# Helical recognition of cytochrome c-551

Cytochrome c-551 is a small, heme-containing electron carrier from bacteria of the phylum Pseudomonadota.

Target sequence: MKFKSLMLPTIAAIMACSNVAIAEDVSAMARDKGCLACHGVDKKIVGPVLTDIAAKYKGDAGAADALAAKVKTGGKGVWGPIPMPPNAALSDDELKKLVSWVLAQ

Starting minibinder, 88 residues: SEEEELMMRVMELFQEAAQRSSRLLEEAAEVLSLLGELYEQGHPGILRIMREIHSRMREAFRPGSPEEKDRALEEAMRRAIEELARLQ

Predicted starting complex, target first:
């Protein structure tokens, strides 16, 4: 009795299914936190547009920390007479992510 | 100033409402765009306008049911849009 081995090319490429790290959608967080009711990316609503903020702070190594503080505590004067309300409930991690996203616009 | 403080309080309410749904966010943005224009122009009725909008938004947050609250918020915003657009 001849055993014919069927050569099954078992390349079990069980590629470890990459846990495709779900890239966090920071724009969705900005929407979900209500930031986009006041800030358009490139269209004025009531606050400065995000692309203008990014351009103003281009190359400013201290901007991320300064903007995170402003987002948390609120402010006025830099962009005009309309105040920015505080966002005291944002965590430091959320603030860091949001500001980094703004500065990349 | 009283105007700055009230504007901040109005914007806080609209930001809170905007967190509830994409539709409420879009309507809040429209109200704030219109209100912001009047505010920056120094419209002589701005304090009265802001008080009225603030009062209606506070009332719209009162219903306990999420569906009733969202309907009340949408109605308050739609009314604000109509009234503000006539002033532009």
């Amino acid at each position: 009795m001849k055993f014919k081995s069927l050569m099954l090319p078992t390349i079990a490429a069980i590629m470890a299914c990459s846990n495709v790290a779900i890239a966090e959608d920071v724009s969705a967080m900005a929407r979900d936190k209500g930031c986009l009711a006041c800030h358009g990316v490139d269209k004025k609503i009531v606050g400065p547009v995000l692309t203008d903020i990014a351009a103003k702070y281009k190359g400013d190594a201290g901007a991320a920390d300064a903007l995170a503080a402003k987002v948390k505590t609120g402010g006025k004067g830099v962009w005009g007479p309309i105040p920015m309300p505080p966002n005291a409930a944002l965590s430091d991690d959320e603030l860091k992510k949001l500001v980094s996203w703004v500065l990349a616009q | 100033s009283e105007e700055e403080e009230l504007m901040m309080r109005v914007m806080e309410l609209f930001q809170e409402a905007a967190q509830r749904s994409s539709r409420l966010l879009e309507e809040a943005a429209e109200v704030l765009s219109l209100l912001g224009e009047l505010y920056e122009q120094g419209h002589p009725g701005i304090l009265r306008i802001m008080r009225e909008i603030h009062s209606r938004m506070r009332e719209a947050f009162r219903p306990g049911s999420p569906e009733e609250k969202d309907r009340a918020l949408e109605e308050a915003m739609r009314r604000a849009i109509e009234e503000l657009a006539r002033l532009q």

The target's site comprises a mostly helical stretch from Arg31 to Cys38, a loop bearing Ile45 and Val46, and a proline-rich loop from Pro81 to Asn87, with Lys76 alongside. The binder meets it with helices 1 and 2.

None of these binders has been made or assayed, so all structures and outcomes are computed predictions. Each trial modifies the working design, the best so far, and is compared with it. Headings name replacements in the binder.

## Trial 1: Ala18 to Arg, Gln19 to Phe, Glu40 to Gly

Ala18 grazes the target, Gln19 hydrogen-bonds to the backbone of target Lys33, and Glu40 rests on target Ile82. The variant is a much poorer predicted binder. Arg18 only brushes target Asp32, while Phe19 and Gly40 hold no lasting contact. Losing polar anchors and packing together probably contributes.

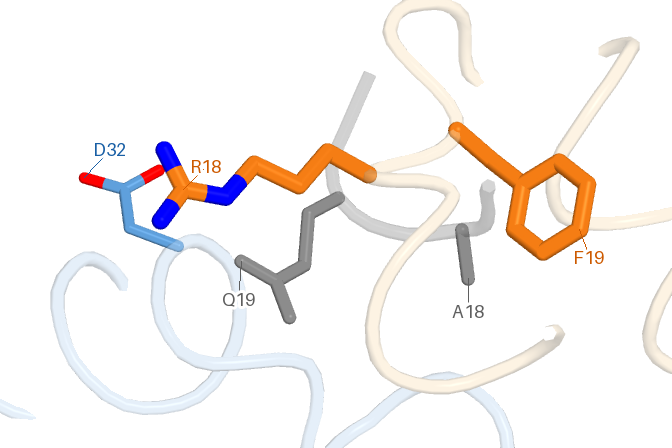
Gln19 to Phe and Ala18 to Arg near target Asp32, with old side chains gray, new ones orange and target residues blue. Dashes in these pictures mark polar contacts in a single prediction; only those that persist from model to model count as bonds in the text.

## Trial 2: Ala29 to Glu, Leu32 to Tyr

In helix 2, Ala29 sits against target Ala37 and Ile45, and Leu32 against target Val46. The calculation strongly disfavors the pair, and neither new residue can be placed reliably. Added charge and bulk may suit this nonpolar patch poorly.

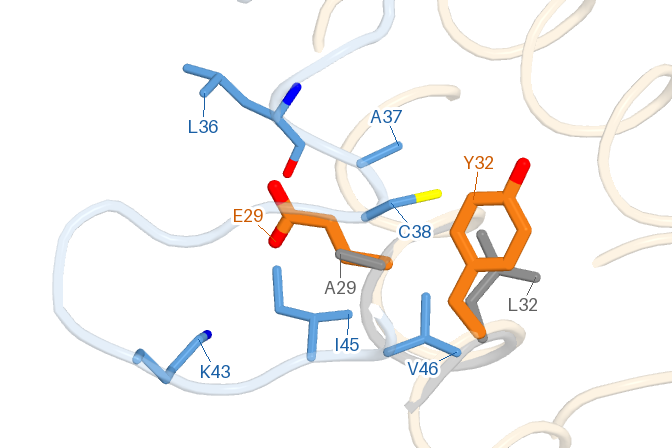
Leu32 to Tyr and Ala29 to Glu, with target Ala37, Ile45 and Val46.

## Trial 3: Gln15 to Trp, Glu40 to Val

Gln15, in helix 1, hydrogen-bonds to the target's Asn87 and Lys33 backbone; Glu40 touches target Ile82. The modelled interface deteriorates sharply. Val40 keeps its contact and Trp15 reaches target Pro86, but the Asn87 bond disappears, as does binder Gln19's bond to Lys33. Extra packing apparently fails to compensate.

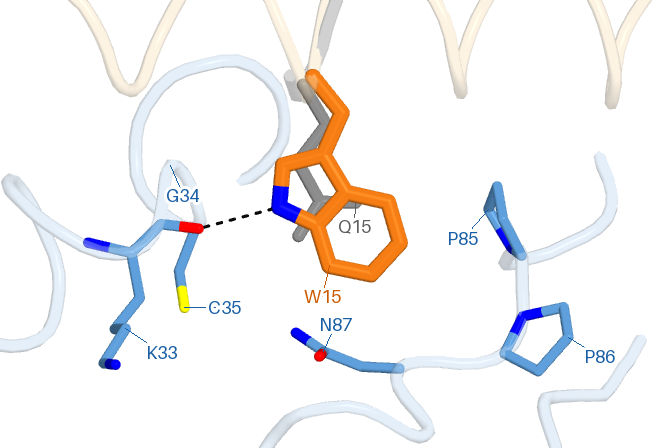
Gln15 to Trp, with target Lys33, Pro86 and Asn87.

## Trial 4: Glu4 to Gln, Ala29 to Glu, Ser33 to Asp

Glu4 forms a salt bridge with target Lys76, while Ala29 and Ser33 share target Ile45. By the model, this variant is far less likely to bind. Asp33 pairs with target Lys43 and Gln4 bonds to the target's Pro81 backbone. Losing the Lys76 bridge and several nonpolar contacts may outweigh these gains.

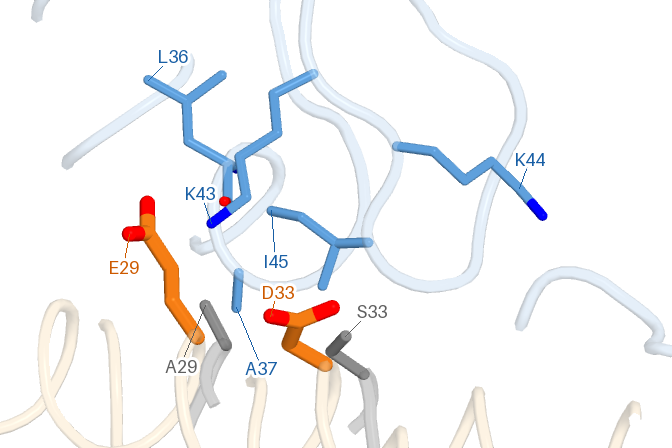
Ala29 to Glu and Ser33 to Asp, with target Lys43 and Ile45.

## Trial 5: Gln15 to Arg, Gln19 to Lys

Both glutamines hydrogen-bond to the backbone of target Lys33, and Gln15 also to target Asn87. The result is a better predicted binder and becomes the working design. Arg15 lies against target Gly34 and Asn87 and bonds to the Pro86 backbone, while Lys19 rests on Lys33. Arginine's long reach plausibly suits the loop's carbonyls, though either replacement could be responsible.

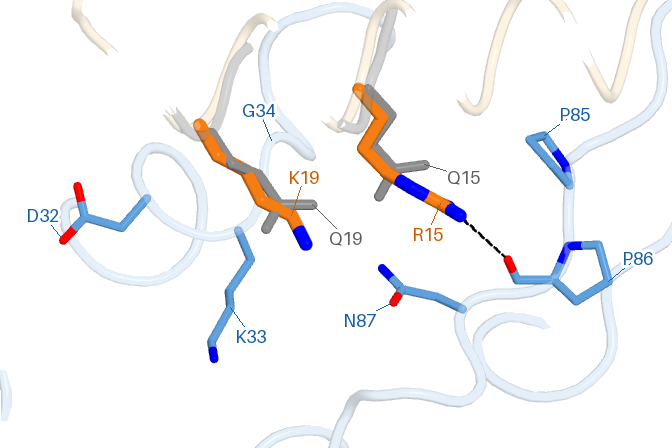
Gln15 to Arg and Gln19 to Lys, with target Lys33, Pro86 and Asn87.

## Trial 6: Glu27 to Leu, Arg58 to Glu

Neither Glu27 in helix 2 nor Arg58 in helix 3 touches the target consistently. The change is computed to be unfavorable. The new residues also stay clear, so contacts do not explain it.

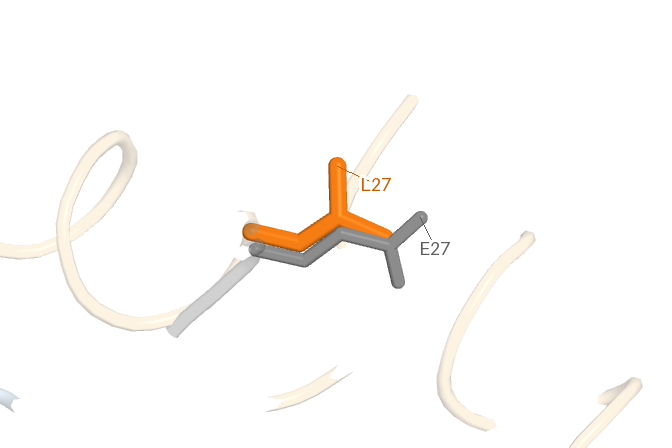
Glu27 to Leu, with no target residue nearby.

## Trial 7: Glu12 to Ala, Leu32 to Glu

Glu12 lies on target Pro85, and Leu32 now covers target Ala37 and Val46. The modelled interface deteriorates greatly. Ala12 retains Pro85, but Glu32 loses Ala37. A carboxylate in a nonpolar patch probably pays heavily for shedding water.

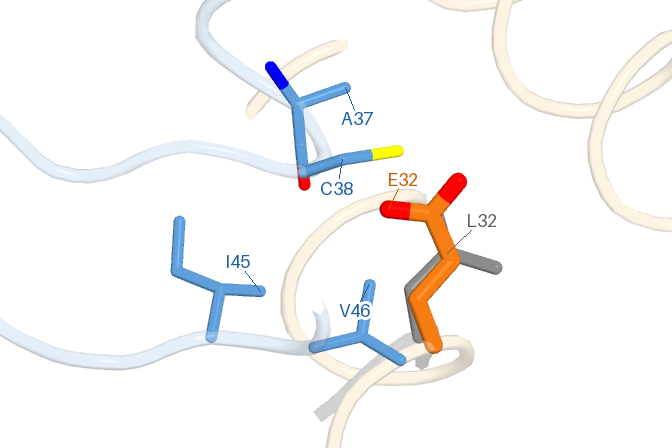
Leu32 to Glu, with target Ala37 and Val46.

## Trial 8: Met8 to Ile, Ala29 to Gln, Arg58 to Glu

Met8 contacts target Pro83 and Pro85, Ala29 contacts target Ala37 and Ile45, and Arg58 is outside the interface. The calculation favors this set, and all three replacements enter the working design. Ile8 keeps both prolines. Gln29 preserves the packing and adds a hydrogen bond to the backbone of target Leu36, which an amide can donate and a carboxylate cannot. That bond may explain the gain, but it is not tested alone.

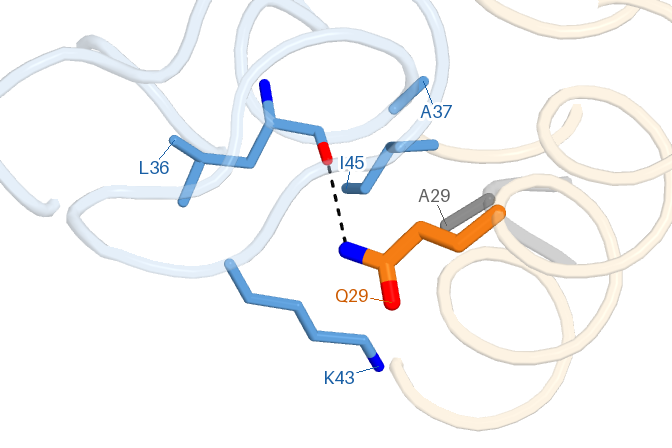
Ala29 to Gln, with target Leu36, Ala37 and Ile45.

## Trial 9: Glu12 to Arg, Leu32 to Ile

Glu12 meets target Pro85; Leu32 meets target Ala37 and Val46. A far poorer predicted binder results. Ile32 adds target Cys38 and Ile45, whereas Arg12 only skims the prolines. The charge reversal, or isoleucine's weaker preference for helices, may cost more than the added contacts return.

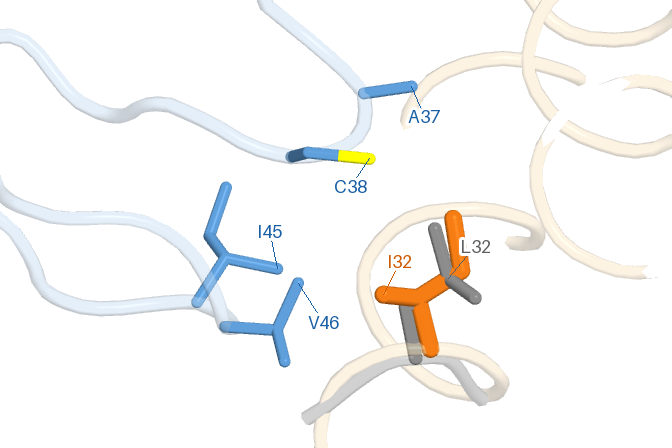
Leu32 to Ile, with target Ala37, Cys38, Ile45 and Val46.

## Trial 10: Lys19 to Val, Leu25 to Tyr, Leu32 to Trp

Lys19 lies along target Lys33 and Gly34, while the leucines cover target Leu36, Ala37 and Val46. The combination is computed to be highly unfavorable. Tyr25 gains hydrogen bonds to the target backbone, but Val19 hardly reaches the surface and Trp32 trades Ala37 for target Cys38. The large rings may disturb the seating of helix 2.

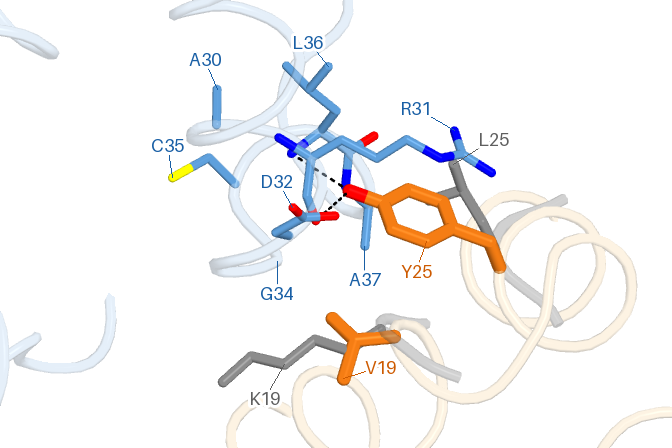
Leu25 to Tyr and Lys19 to Val, with target Arg31, Gly34, Leu36 and Ala37.

## Trial 11: Arg15 to Lys, Leu25 to Ile

Arg15 now bonds to both the target's Asn87 and its Pro86 backbone; Leu25 touches target Leu36 and Ala37. The model rates the variant less likely to bind. Lys15 keeps only the Asn87 bond, and Ile25 shifts from Ala37 to target Arg31. Lysine's single amine seems unable to span the same acceptors as arginine.

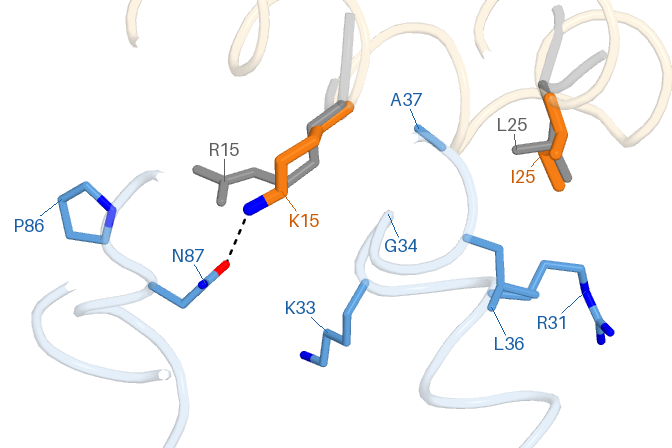
Arg15 to Lys and Leu25 to Ile, with target Arg31, Leu36, Pro86 and Asn87.

## Trial 12: Glu12 to Lys, Lys19 to Glu, Gln29 to Tyr

Glu12 touches target Pro85, Lys19 touches target Lys33 and Gly34, and Gln29 bonds to the target's Leu36 backbone. The calculation heavily disfavors this set. The pose is too uncertain to show whether the charge reversals or the ring matter more.

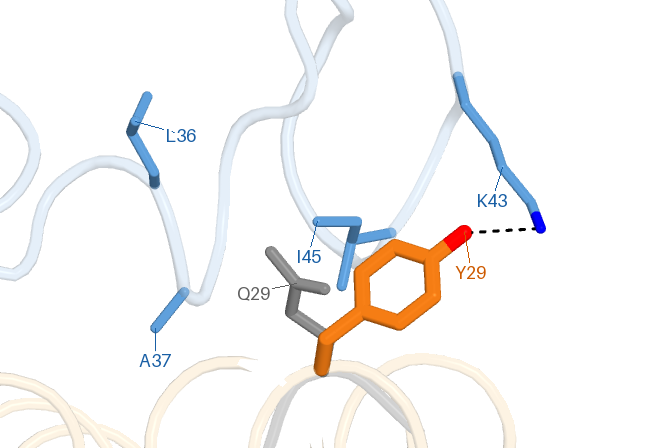
Gln29 to Tyr, with target Leu36, Ala37 and Ile45.

## Trial 13: Arg15 to Tyr, Leu25 to Ile, Tyr39 to Leu

Arg15 bridges target Pro86 and Asn87, Leu25 covers target Leu36 and Ala37, and Tyr39 spans target Pro81 and Ile82. The modelled interface deteriorates markedly. Tyr15 bonds to the target's Asn87 and Lys33 backbone but loses Pro86. Ile25 touches only target Arg31, and Leu39 only Ile82, suggesting that thinner packing contributes.

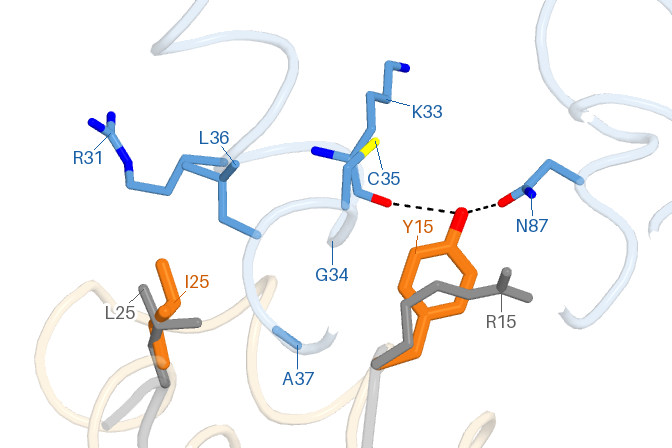
Arg15 to Tyr and Leu25 to Ile, with target Arg31, Lys33 and Asn87.

## Trial 14: Glu4 to Asp, Ile8 to Phe

Glu4 both lies against and pairs with target Lys76; Ile8 sits on target Pro83 and Pro85. Binding becomes much less likely, by the model. Asp4 keeps only the salt bridge. Phe8 touches more of the loop, but binder Arg15 loses its bond to target Asn87, perhaps because the ring displaces helix 1.

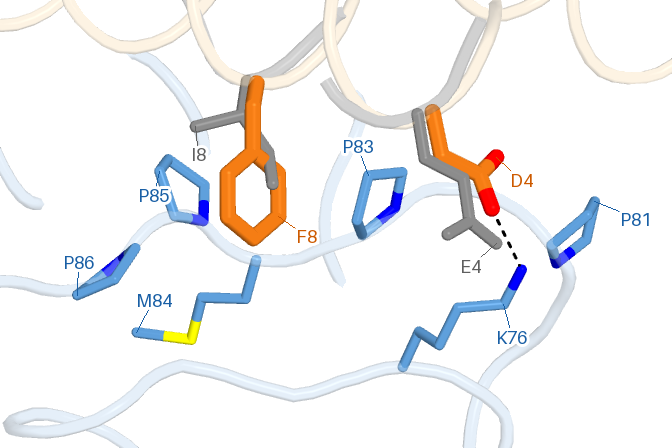
Ile8 to Phe and Glu4 to Asp, with target Lys76, Pro83 and Pro85.

## Trial 15: Lys19 to Glu, Gln29 to Tyr, Ser33 to Met

Lys19 rests on target Lys33 and Gly34, while Gln29 and Ser33 share target Ile45. This is a much poorer predicted binder, with no dependable placement. Glu19 and Tyr29 recur from trial 12, which casts suspicion on them without separating their effects.

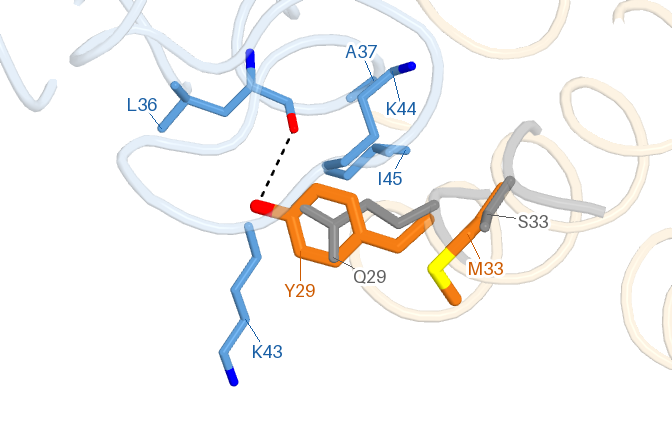
Gln29 to Tyr and Ser33 to Met, with target Leu36, Lys43 and Ile45.

## Trial 16: Arg15 to Phe, Lys19 to Tyr

Both basic residues touch target Gly34, and Arg15 bonds to the proline-rich loop. The pair is computed to be very unfavorable. Its contacts remain uncertain, although phenylalanine's inability to donate side-chain hydrogen bonds may contribute.

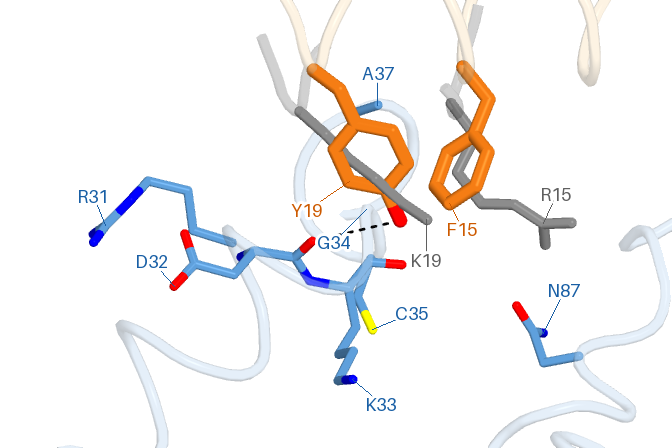
Arg15 to Phe and Lys19 to Tyr, with target Lys33, Gly34 and Asn87.

## Trial 17: Ala28 to Ser, Leu73 to Tyr

Ala28 in helix 2 and Leu73 in helix 4 lack persistent target contacts. The calculation disfavors replacing them. Neither new residue gains a contact, so any cause is presumably indirect, perhaps within the binder's fold.

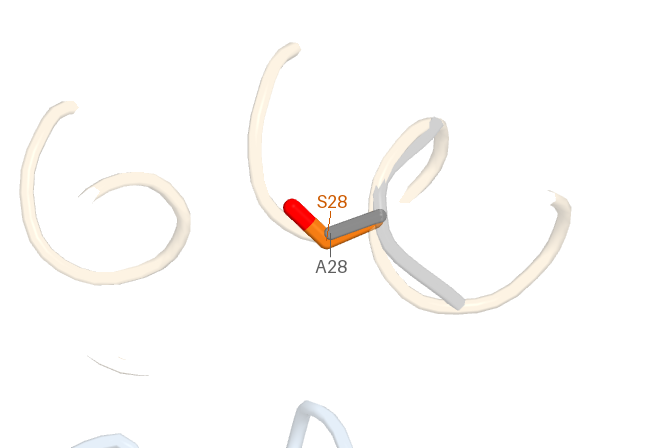
Ala28 to Ser, with no target residue nearby.

## Trial 18: Glu12 to Leu, Ser33 to Val, Gly36 to Ile

Glu12 touches target Pro85, Ser33 touches target Ile45, and Gly36 grazes target Val46 and Ile82. The modelled interface deteriorates severely. Leu12 and Val33 keep their partners and Ile36 packs against both of its neighbors, but binder Glu4, Leu32 and Glu40 each lose some packing. The added bulk may prop the surfaces apart.

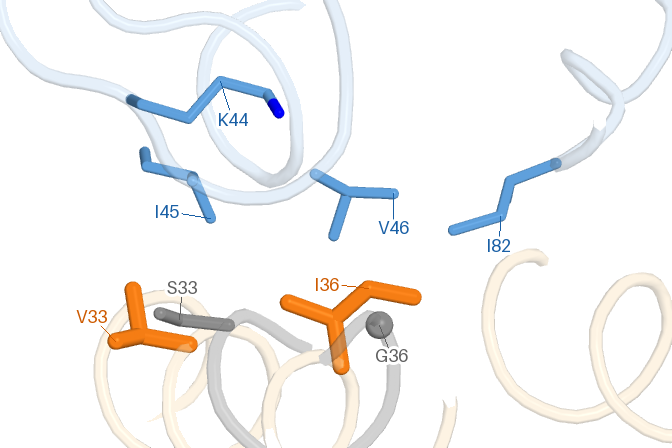
Gly36 to Ile and Ser33 to Val, with target Ile45, Val46 and Ile82.

## The resulting design

The best design comes from trial 8 and carries Met8 to Ile, Gln15 to Arg, Gln19 to Lys, Ala29 to Gln and Arg58 to Glu. It is a far better predicted binder than the start, with a confidently modelled interface.

Final sequence: SEEEELMIRVMELFREAAKRSSRLLEEAQEVLSLLGELYEQGHPGILRIMREIHSRMEEAFRPGSPEEKDRALEEAMRRAIEELARLQ

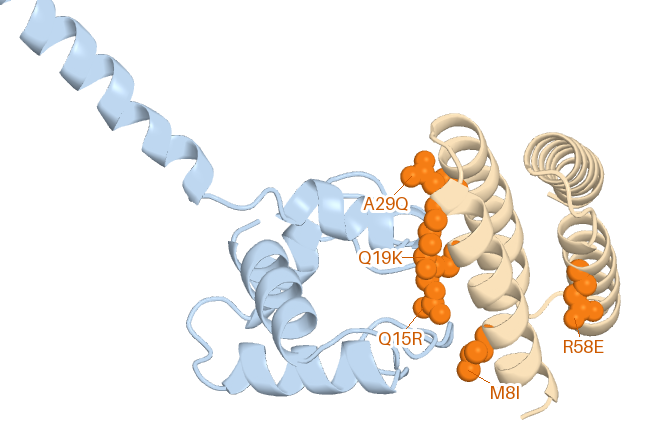
The final complex, with the target pale blue, the binder pale orange and the replaced side chains as orange spheres.

## What the target asks of a binder

Every trial combines replacements, so preferences at single positions are inferences. On helix 1, the predictions favor Glu4 paired with target Lys76, and Met7, Ile8, Met11 and Glu12 laid along the proline-rich loop. Position 15 appears to need a long donor of several hydrogen bonds, with arginine reaching target Pro86 and Asn87. Lys19 supplies a flexible chain against target Lys33 and Gly34.

On helix 2, they favor leucines at 25 and 32 over the nonpolar patch, and a neutral amide at 29 bonded to the target's Leu36 backbone. Small residues suit positions 33 and 36, while Tyr39 and Glu40 cover target Pro81 and Ile82.

The predictions disfavor combinations that put aromatic rings at binder positions 8, 15, 19, 25, 29 or 32, introduce acids at 19, 29, 32 or 33, or replace Glu12. They favor adding hydrogen bonds to the target's backbone while keeping the existing packing largely intact.